The target is a LytTR family transcriptional regulator from Bacillota, or possibly one domain of it. The site is a patch of helix, strand and loop where aromatic and aliphatic side chains lie among lysines and arginines.

Target sequence: MDVRIQFIEDDKLGDDIEITVRAAERNKRAKKLLAALSNHSNQLTLSQLFQEKYHLNASRIILIMRDGRYVTAKTAEGDYTIKDALARVEELLDPAWFVRISQSEIINLKYLKKWDFVGGGIIKVKMEHDIVSYASRRYAKKIHEMFLKRRAKR

Starting binder, an 89-residue helical minibinder: MSEERSDLSLAERAAAIFAMLIAFENGDDEEGDRLVRELGLEEQLEEGKELAEKEGDPADWHFYFFLIAFSDFTLEEREEMLEEAARRN

Modelled complex:
């Protein structure tokens, strides 16, 4: 069973890409293909992430993680993929709420449920919606310093 | 469930939590302990000290207490604490 693919140039789209799936019916294979394409359509630039038409703003983001070449923003309603570096995403977020807990992850303190020490200087971070992450003691101490307005910079 | 938290507004409670953390950081353990009792955080304080010992880091027990207590703060308390921290900067 083959999928036929055509490329059609349409100057009206600018930089956008339009994908049309034609099938005799919405069978299991068509549903699987549409799901894969929809996951790709959730790929946003950081500036698009906060635009009103996407109905996502920073207050709804629970956790942000690097995932290979992409950054994934996790929310209660679903995940969004951001094609940018984690450090760049971090710069655009409110540092009062968004804190780096490792080289690859940033959490939103608004959704933090519990810090759970699992030994060896490793801290299990339990977030709302059963999301779990791990922090080192070093990163967690920076959060304590933030609340005390003590900065290790300079 | 008849808790008498009405004599402390959300902002007053957040300020008291922040004052408690600063008192311990400054070595004013008497004031810190007073605020712990006022805020009802005695169990979290003891748990933090025990955890610091277990982690081999007893001198920094304030950090372990902070993390444990922070887990018990409401979202509104966290918001007020962060606003209070910003005002002090």
């Amino acid at each position: 069973m083959d999928v036929r693919i055509q490329f059609i140039e349409d100057d009206k789209l600018g930089d956008d890409i339009e994908i049309t799936v034609r099938a005799a019916e919405r069978n299991k294979r068509a549903k699987k293909l549409l799901a894969a394409l929809s996951n790709h359509s959730n790929q946003l630039t950081l500036s698009q992430l906060f635009q009103e038409k996407y109905h996502l703003n920073a207050s709804r983001i629970i956790l942000i993680m690097r995932d290979g070449r992409y950054v994934t923003a996790k929310t209660a309603e679903g995940d969004y993929t951001i094609k940018d570096a984690l450090a760049r995403v971090e710069e655009l977020l409110d540092p009062a709420w968004f804190v780096r807990i490792s080289q690859s992850e940033i959490i939103n303190l608004k959704y933090l449920k519990k810090w759970d020490f699992v030994g060896g200087g490793i801290i299990k971070v339990k977030m709302e919606h059963d999301i779990v992450s791990y922090a080192s003691r070093r990163y967690a101490k920076k959060i304590h310093e933030m609340f005390l307005k003590r900065r290790a910079k300079r | 469930m008849s808790e008498e938290r009405s004599d402390l507004s959300l902002a007053e409670r957040a300020a008291a939590i922040f004052a408690m953390l600063i008192a311990f950081e400054n070595g004013d353990d008497e004031e810190g302990d007073r605020l712990v009792r006022e805020l009802g955080l005695e169990e979290q304080l003891e748990e933090g000290k025990e955890l610091a010992e277990k982690e081999g880091d007893p001198a920094d027990w304030h950090f372990y207490f902070f993390l444990i207590a922070f887990s018990d703060f409401t979202l509104e308390e966290r918001e007020e604490m962060l606003e209070e921290a910003a005002r002090r900067n």

All structures and binding outcomes here are computed, and none is measured.

At the start, the binder's helix 5 lays F63, Y64, F66, L67 and F70 across a target surface that includes W115, F117 and F147, while helix 6 covers the target's W97. Each step mutates the best design so far, called the reference.

Step 1 tests E25→H + F63→Y + F73→L, and the computed outcome is negative for binding. In the reference, E25 rests on the target's L148, F63 lies against A140, K141 and H144, and F73 makes no lasting contact. The variant cannot be placed reliably. Tyrosine's hydroxyl may be awkward to bury at position 63, but no single mutation can be blamed.

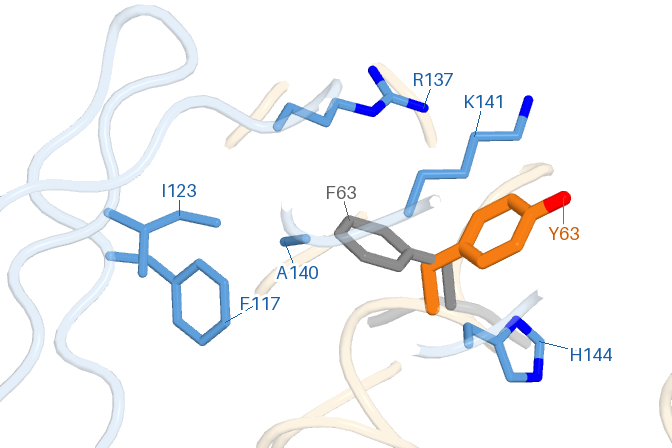
F63→Y near the target's R137, A140, K141 and H144, with the old side chain gray, the new one orange and target residues blue. In every panel, a dashed line is a polar contact in that particular model; the text goes by what most predictions agree on, which may be fewer bonds.

In step 2, A86→I + N89→Y makes the modelled binder much less sticky toward the target. Neither original residue has a steady hold on the target, and the variant's position is uncertain, so the contacts leave the loss unexplained.

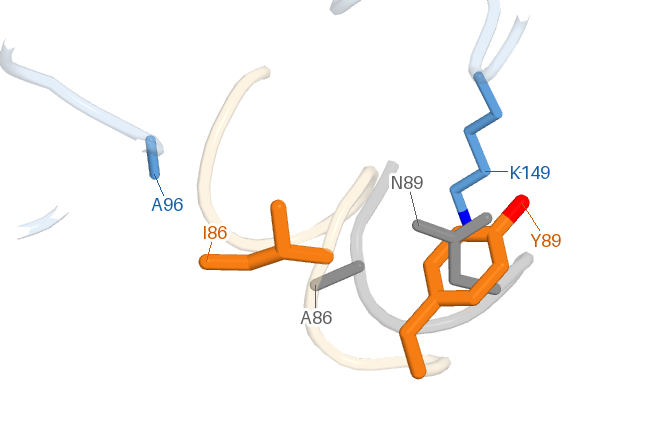
A86→I + N89→Y laid onto the earlier design's pose, with the target's A96 and K149.

After E55→K + D60→A + R78→M in step 3, predicted affinity falls sharply. E55 and D60 originally form salt bridges with the target's R137 and K141, while R78 lies on W97 and L112 and hydrogen-bonds to the backbone of L109 and L112. No dependable complex emerges, plausibly because the new side chains can make none of these polar links.

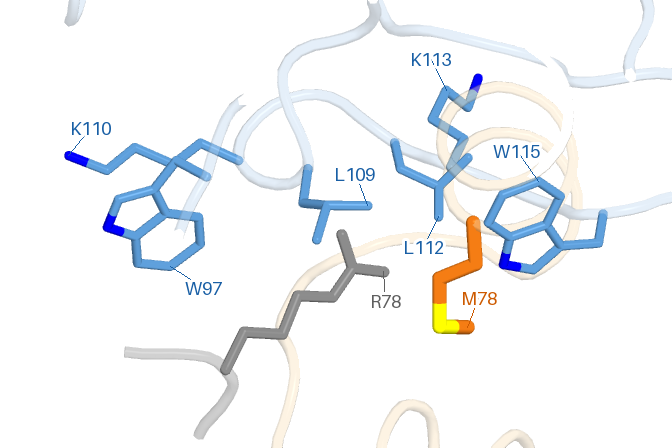
R78→M laid onto the earlier design's pose, near the target's W97, L109 and L112.

The step 4 binder, bearing L75→T + R78→W + A85→E, is predicted to engage far less tightly than the reference. Its placement is unreliable. The mutations shorten L75, which meets the target's K110, and put a charge at position 85, which has no steady partner. Tryptophan also lacks arginine's flexible reach toward backbone carbonyls, a possible contributor.

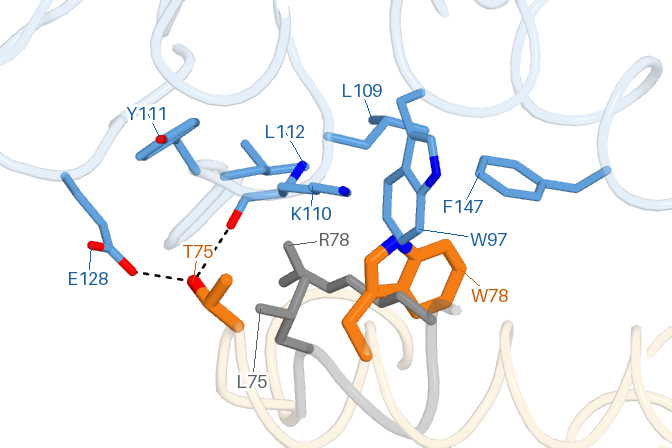
R78→W + L75→T near the target's W97, L109, K110 and L112.

Step 5 makes F70→L alone, and the computed result is strongly negative. F70 nestles among the target's L109, L112 and F147, and with leucine the binding mode becomes uncertain. Both side chains are hydrophobic, so the ring's size and flat face probably matter.

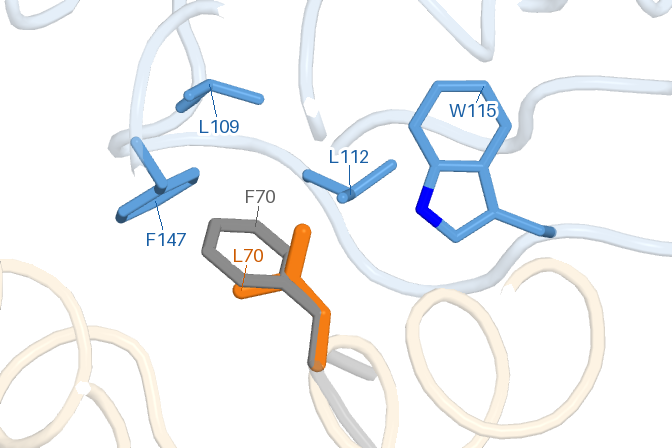
F70→L with the target's L109, L112, W115 and F147.

In step 6, D60→E leaves the modelled binder less sticky. This loop residue keeps its salt bridge to the target's K141 and now also rests against that lysine, so no lost contact accounts for the result. The shorter aspartate may simply suit the loop better.

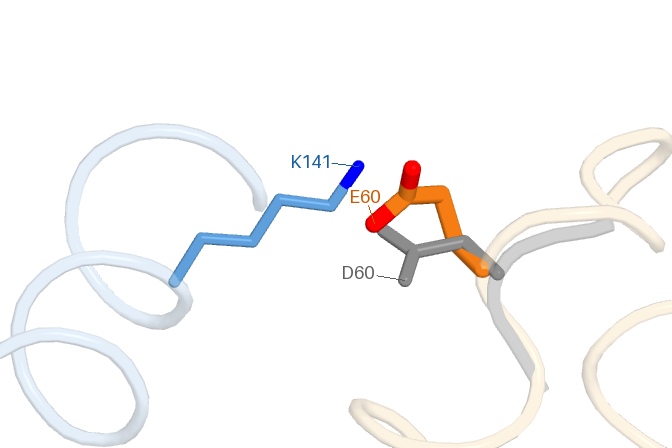
D60→E beside the target's K141.

Predicted affinity drops steeply in step 7, following E55→K + S71→G + R78→K, and no trustworthy pose is found. K55 replaces an acid paired with the target's R137 by a like charge. Glycine removes the serine that touches K114 and hydrogen-bonds to the W115 backbone, and may loosen the helix. K78 keeps the charge but lacks arginine's branched hydrogen-bonding group. Any of these could contribute.

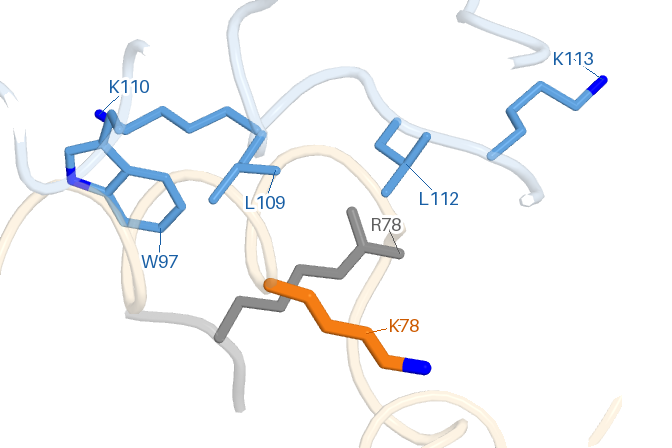
R78→K laid onto the earlier design's pose, near the target's W97, L109 and L112.

With E25→A + E55→Y in step 8, the binder is expected to hold on far less tightly. Alanine offers less surface to the target's L148, and tyrosine cannot form the salt bridge with R137. The variant has no reliable placement, and the two effects cannot be separated.

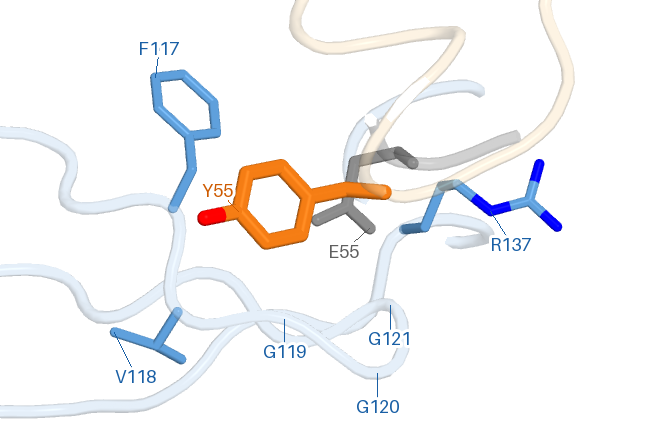
E55→Y near the target's F117, G119, G120 and R137.

Step 9 tries L21→V + D57→E + L75→E, which computes as strongly unfavorable. In the reference, L21 grazes the target's L148, D57 pairs with K141 and L75 leans on K110. A glutamate near K110 might seem complementary, but the model settles on no clear complex in which to check that pairing.

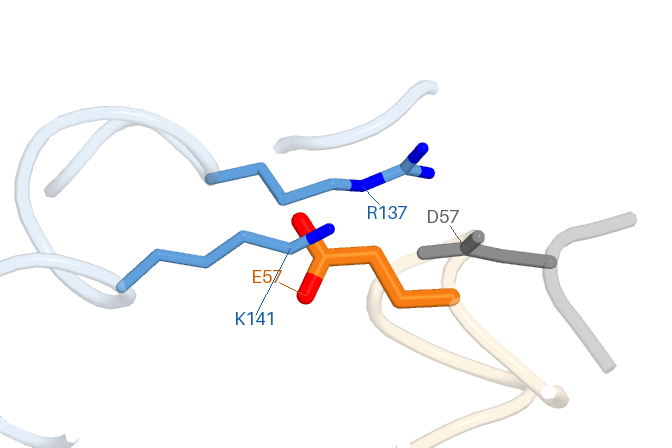
D57→E laid onto the earlier design's pose, with the target's R137 and K141.

In step 10, H62→Q makes the modelled binder stickier, and the variant becomes the reference. Either residue only brushes the target's H144. Elsewhere, the binder's A85 gains contact with F147, while D57 loses its salt bridge to K141 and S71 its hydrogen bond to W115. The benefit may be indirect, through how helix 5 sits, but the contacts do not establish this.

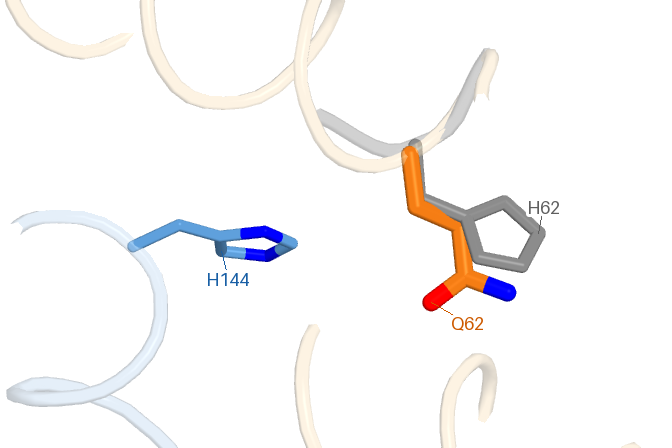
H62→Q beside the target's H144.

Following L67→F in step 11, predicted affinity decreases greatly. L67 lies on the target's W115 and F117 and makes a backbone hydrogen bond to W115. Phenylalanine reaches further, to A140 and I143, but that bond disappears and the binder's F66 loses I143. Despite added contacts from I22, F63 and S71, the larger ring seems to crowd a space that leucine already fits.

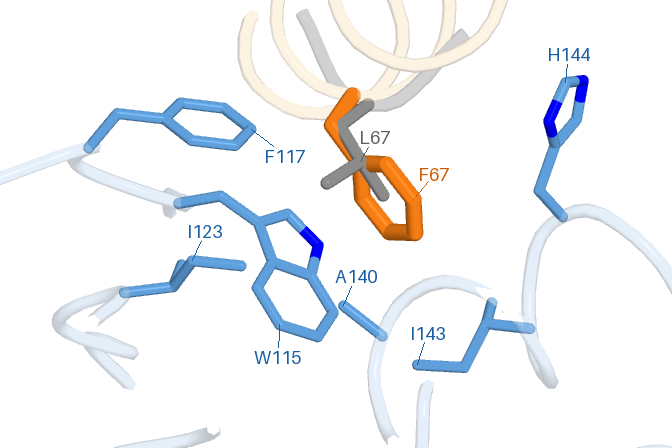
L67→F among the target's W115, F117, A140 and I143.

The binder carrying L75→T in step 12 is predicted to engage less tightly than the reference. Leucine's light touch on the target's K110 is gone, and the binder's F70 loses L109. L75 may help support the neighboring hydrophobic contacts, a job less suited to the smaller, polar threonine.

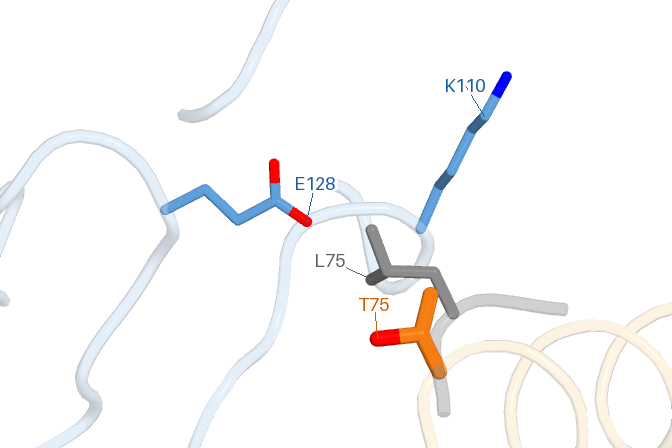
L75→T with the target's K110 and E128.

Step 13 introduces A85→F, with a computed outcome that is negative for binding. Alanine touches the target's F147, whereas phenylalanine meets A96, M146 and R150 instead. The binder also gains an I22 contact with R151 and salt bridges from E55 to R137 and D57 to K141. These additions do not explain a decline, though the close fit of a small residue against F147 may be worth more.

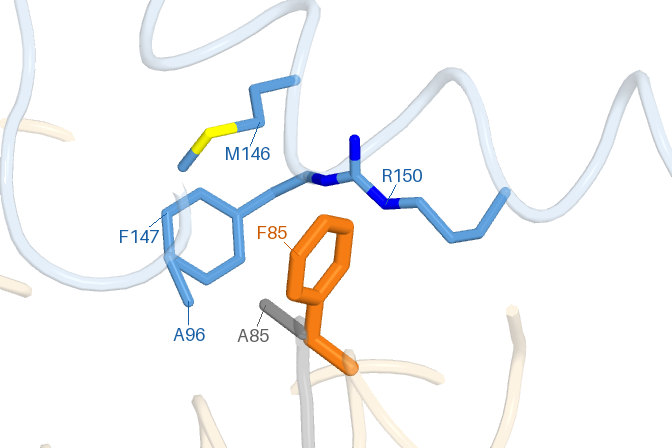
A85→F with the target's A96, M146, F147 and R150.

In step 14, I22→D renders the binder stickier in the model, and it joins Q62 in the reference. Isoleucine has no steady partner, while aspartate lies against the target's K149 and forms a salt bridge with it. The gain probably comes from giving this basic loop a complementary charge.

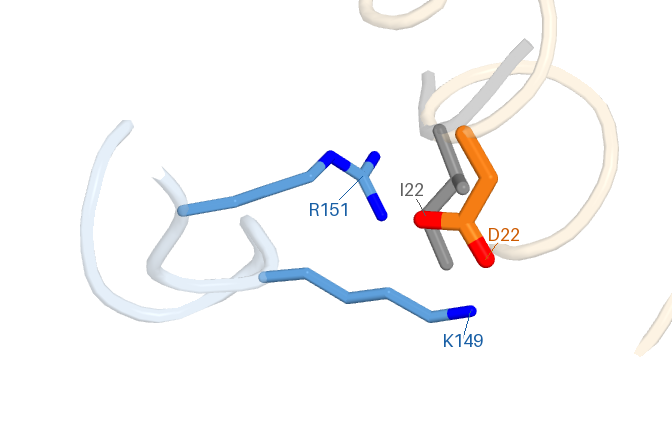
I22→D with the target's K149 and R151.

Predicted affinity falls heavily after F63→K + I68→L in step 15, and the pose becomes uncertain. F63 spreads over the target's R137, A140, K141 and H144, while I68 only skims W115. Trading a ring for a positive charge between basic residues is the likelier cause, although it is not tested alone.

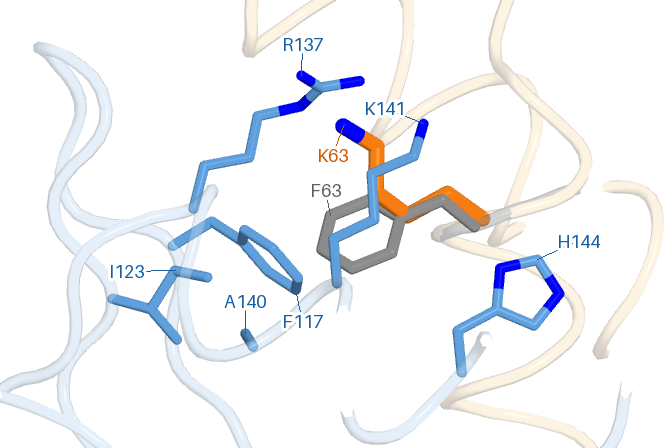
F63→K laid onto the earlier design's pose, near the target's R137, A140, K141 and H144.

The step 16 binder, with F18→L + E25→H + E55→Q, is predicted to engage more tightly, and all three mutations carry forward. L18 keeps contact with the target's F147, and H25 with L148. By now E55 has no bridge to R137, and glutamine likewise just grazes F117 and G119. The binder's D22 gains a hydrogen bond to the K149 backbone, and F63 reaches I123. The credit belongs to the set, though H25, also present in step 1, is evidently tolerated here.

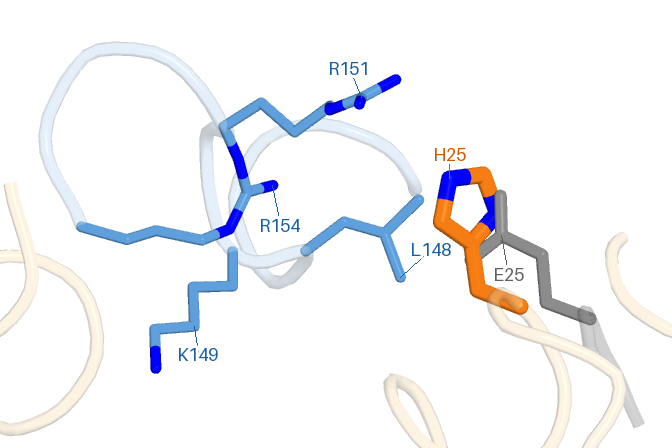
E25→H near the target's L148, K149 and R151.

Step 17 applies L51→I + L82→I, and the computed outcome is positive, giving a new reference. I51 still meets the target's F117, and I82 still meets A96, W97 and F147. The binder's I68 now reaches F117 too. Shifting the side-chain branch points may refine the fit against these rings, but neither mutation is isolated.

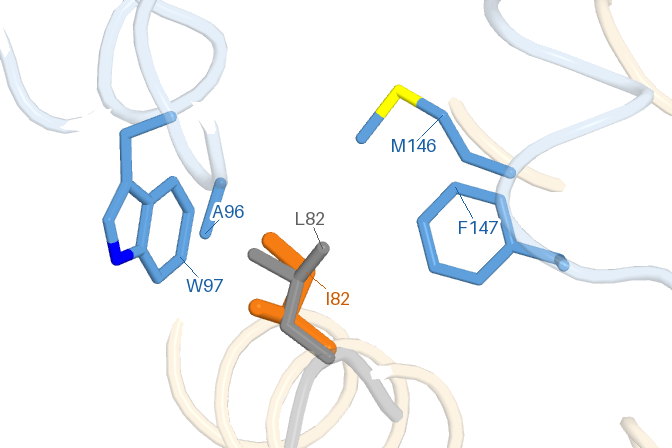
L82→I with the target's A96, W97, M146 and F147.

In step 18, E83→K leaves the modelled binder about as sticky as before, and the reference stands. Glutamate only glances off the target's N39, and lysine finds no steady partner, suggesting that charge matters little at this peripheral position.

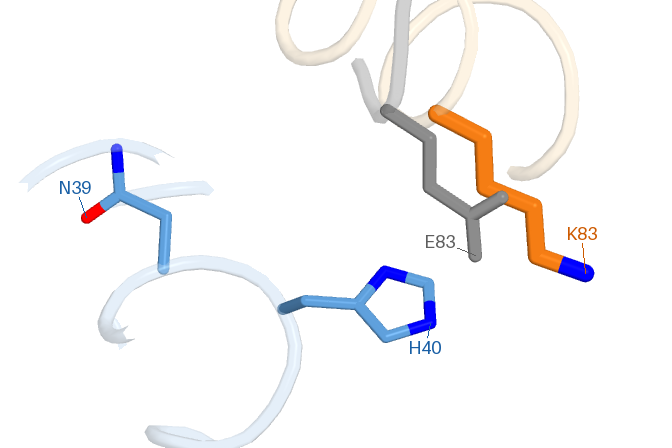
E83→K with the target's N39 and H40.

The best design is the one from step 17, carrying F18→L + I22→D + E25→H + L51→I + E55→Q + H62→Q + L82→I. It is predicted to bind far better than the start, with a confidently modelled interface.

Final sequence: MSEERSDLSLAERAAAILAMLDAFHNGDDEEGDRLVRELGLEEQLEEGKEIAEKQGDPADWQFYFFLIAFSDFTLEEREEMIEEAARRN

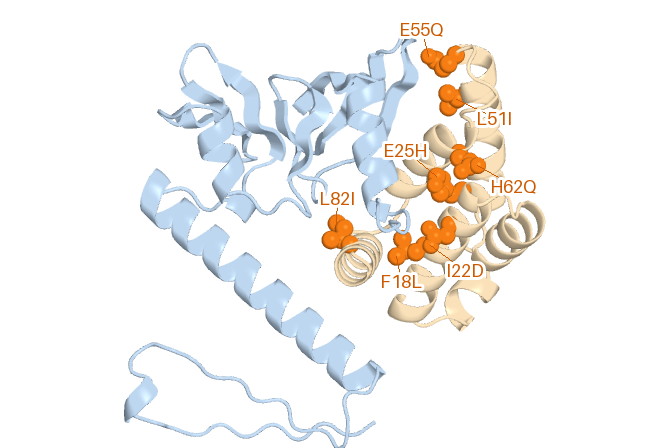
The final complex, with the target pale blue, the binder pale orange and the side chains that differ from the start as orange spheres.

The predictions favor a hydrophobic core whose side chains are closely matched in size to the target. The binder's L18, F66, F70, M81 and I82 surround the target's F147, while I51, Y64, L67 and I68 cover F117, and F63 lies over I123, R137, A140 and K141. Single mutations support phenylalanine over leucine at 70, leucine over phenylalanine at 67, leucine over threonine at 75 and a small residue at 85. R78, resting on the target's W97 and bonding to the L109 and L112 backbone, looks worth keeping, as does F63, though both are only ever replaced alongside other mutations.

At the rim, the predictions favor short acids facing the target's basic residues: D22 at K149, where the final model shows a backbone hydrogen bond, D57 at R137 and D60 at K141. Glutamine is preferred to histidine at 62 and is accepted at 55. They argue against lengthening D60, against adding bulk merely to touch more of the target and, more tentatively, against placing lysines near the target's R137 and K141.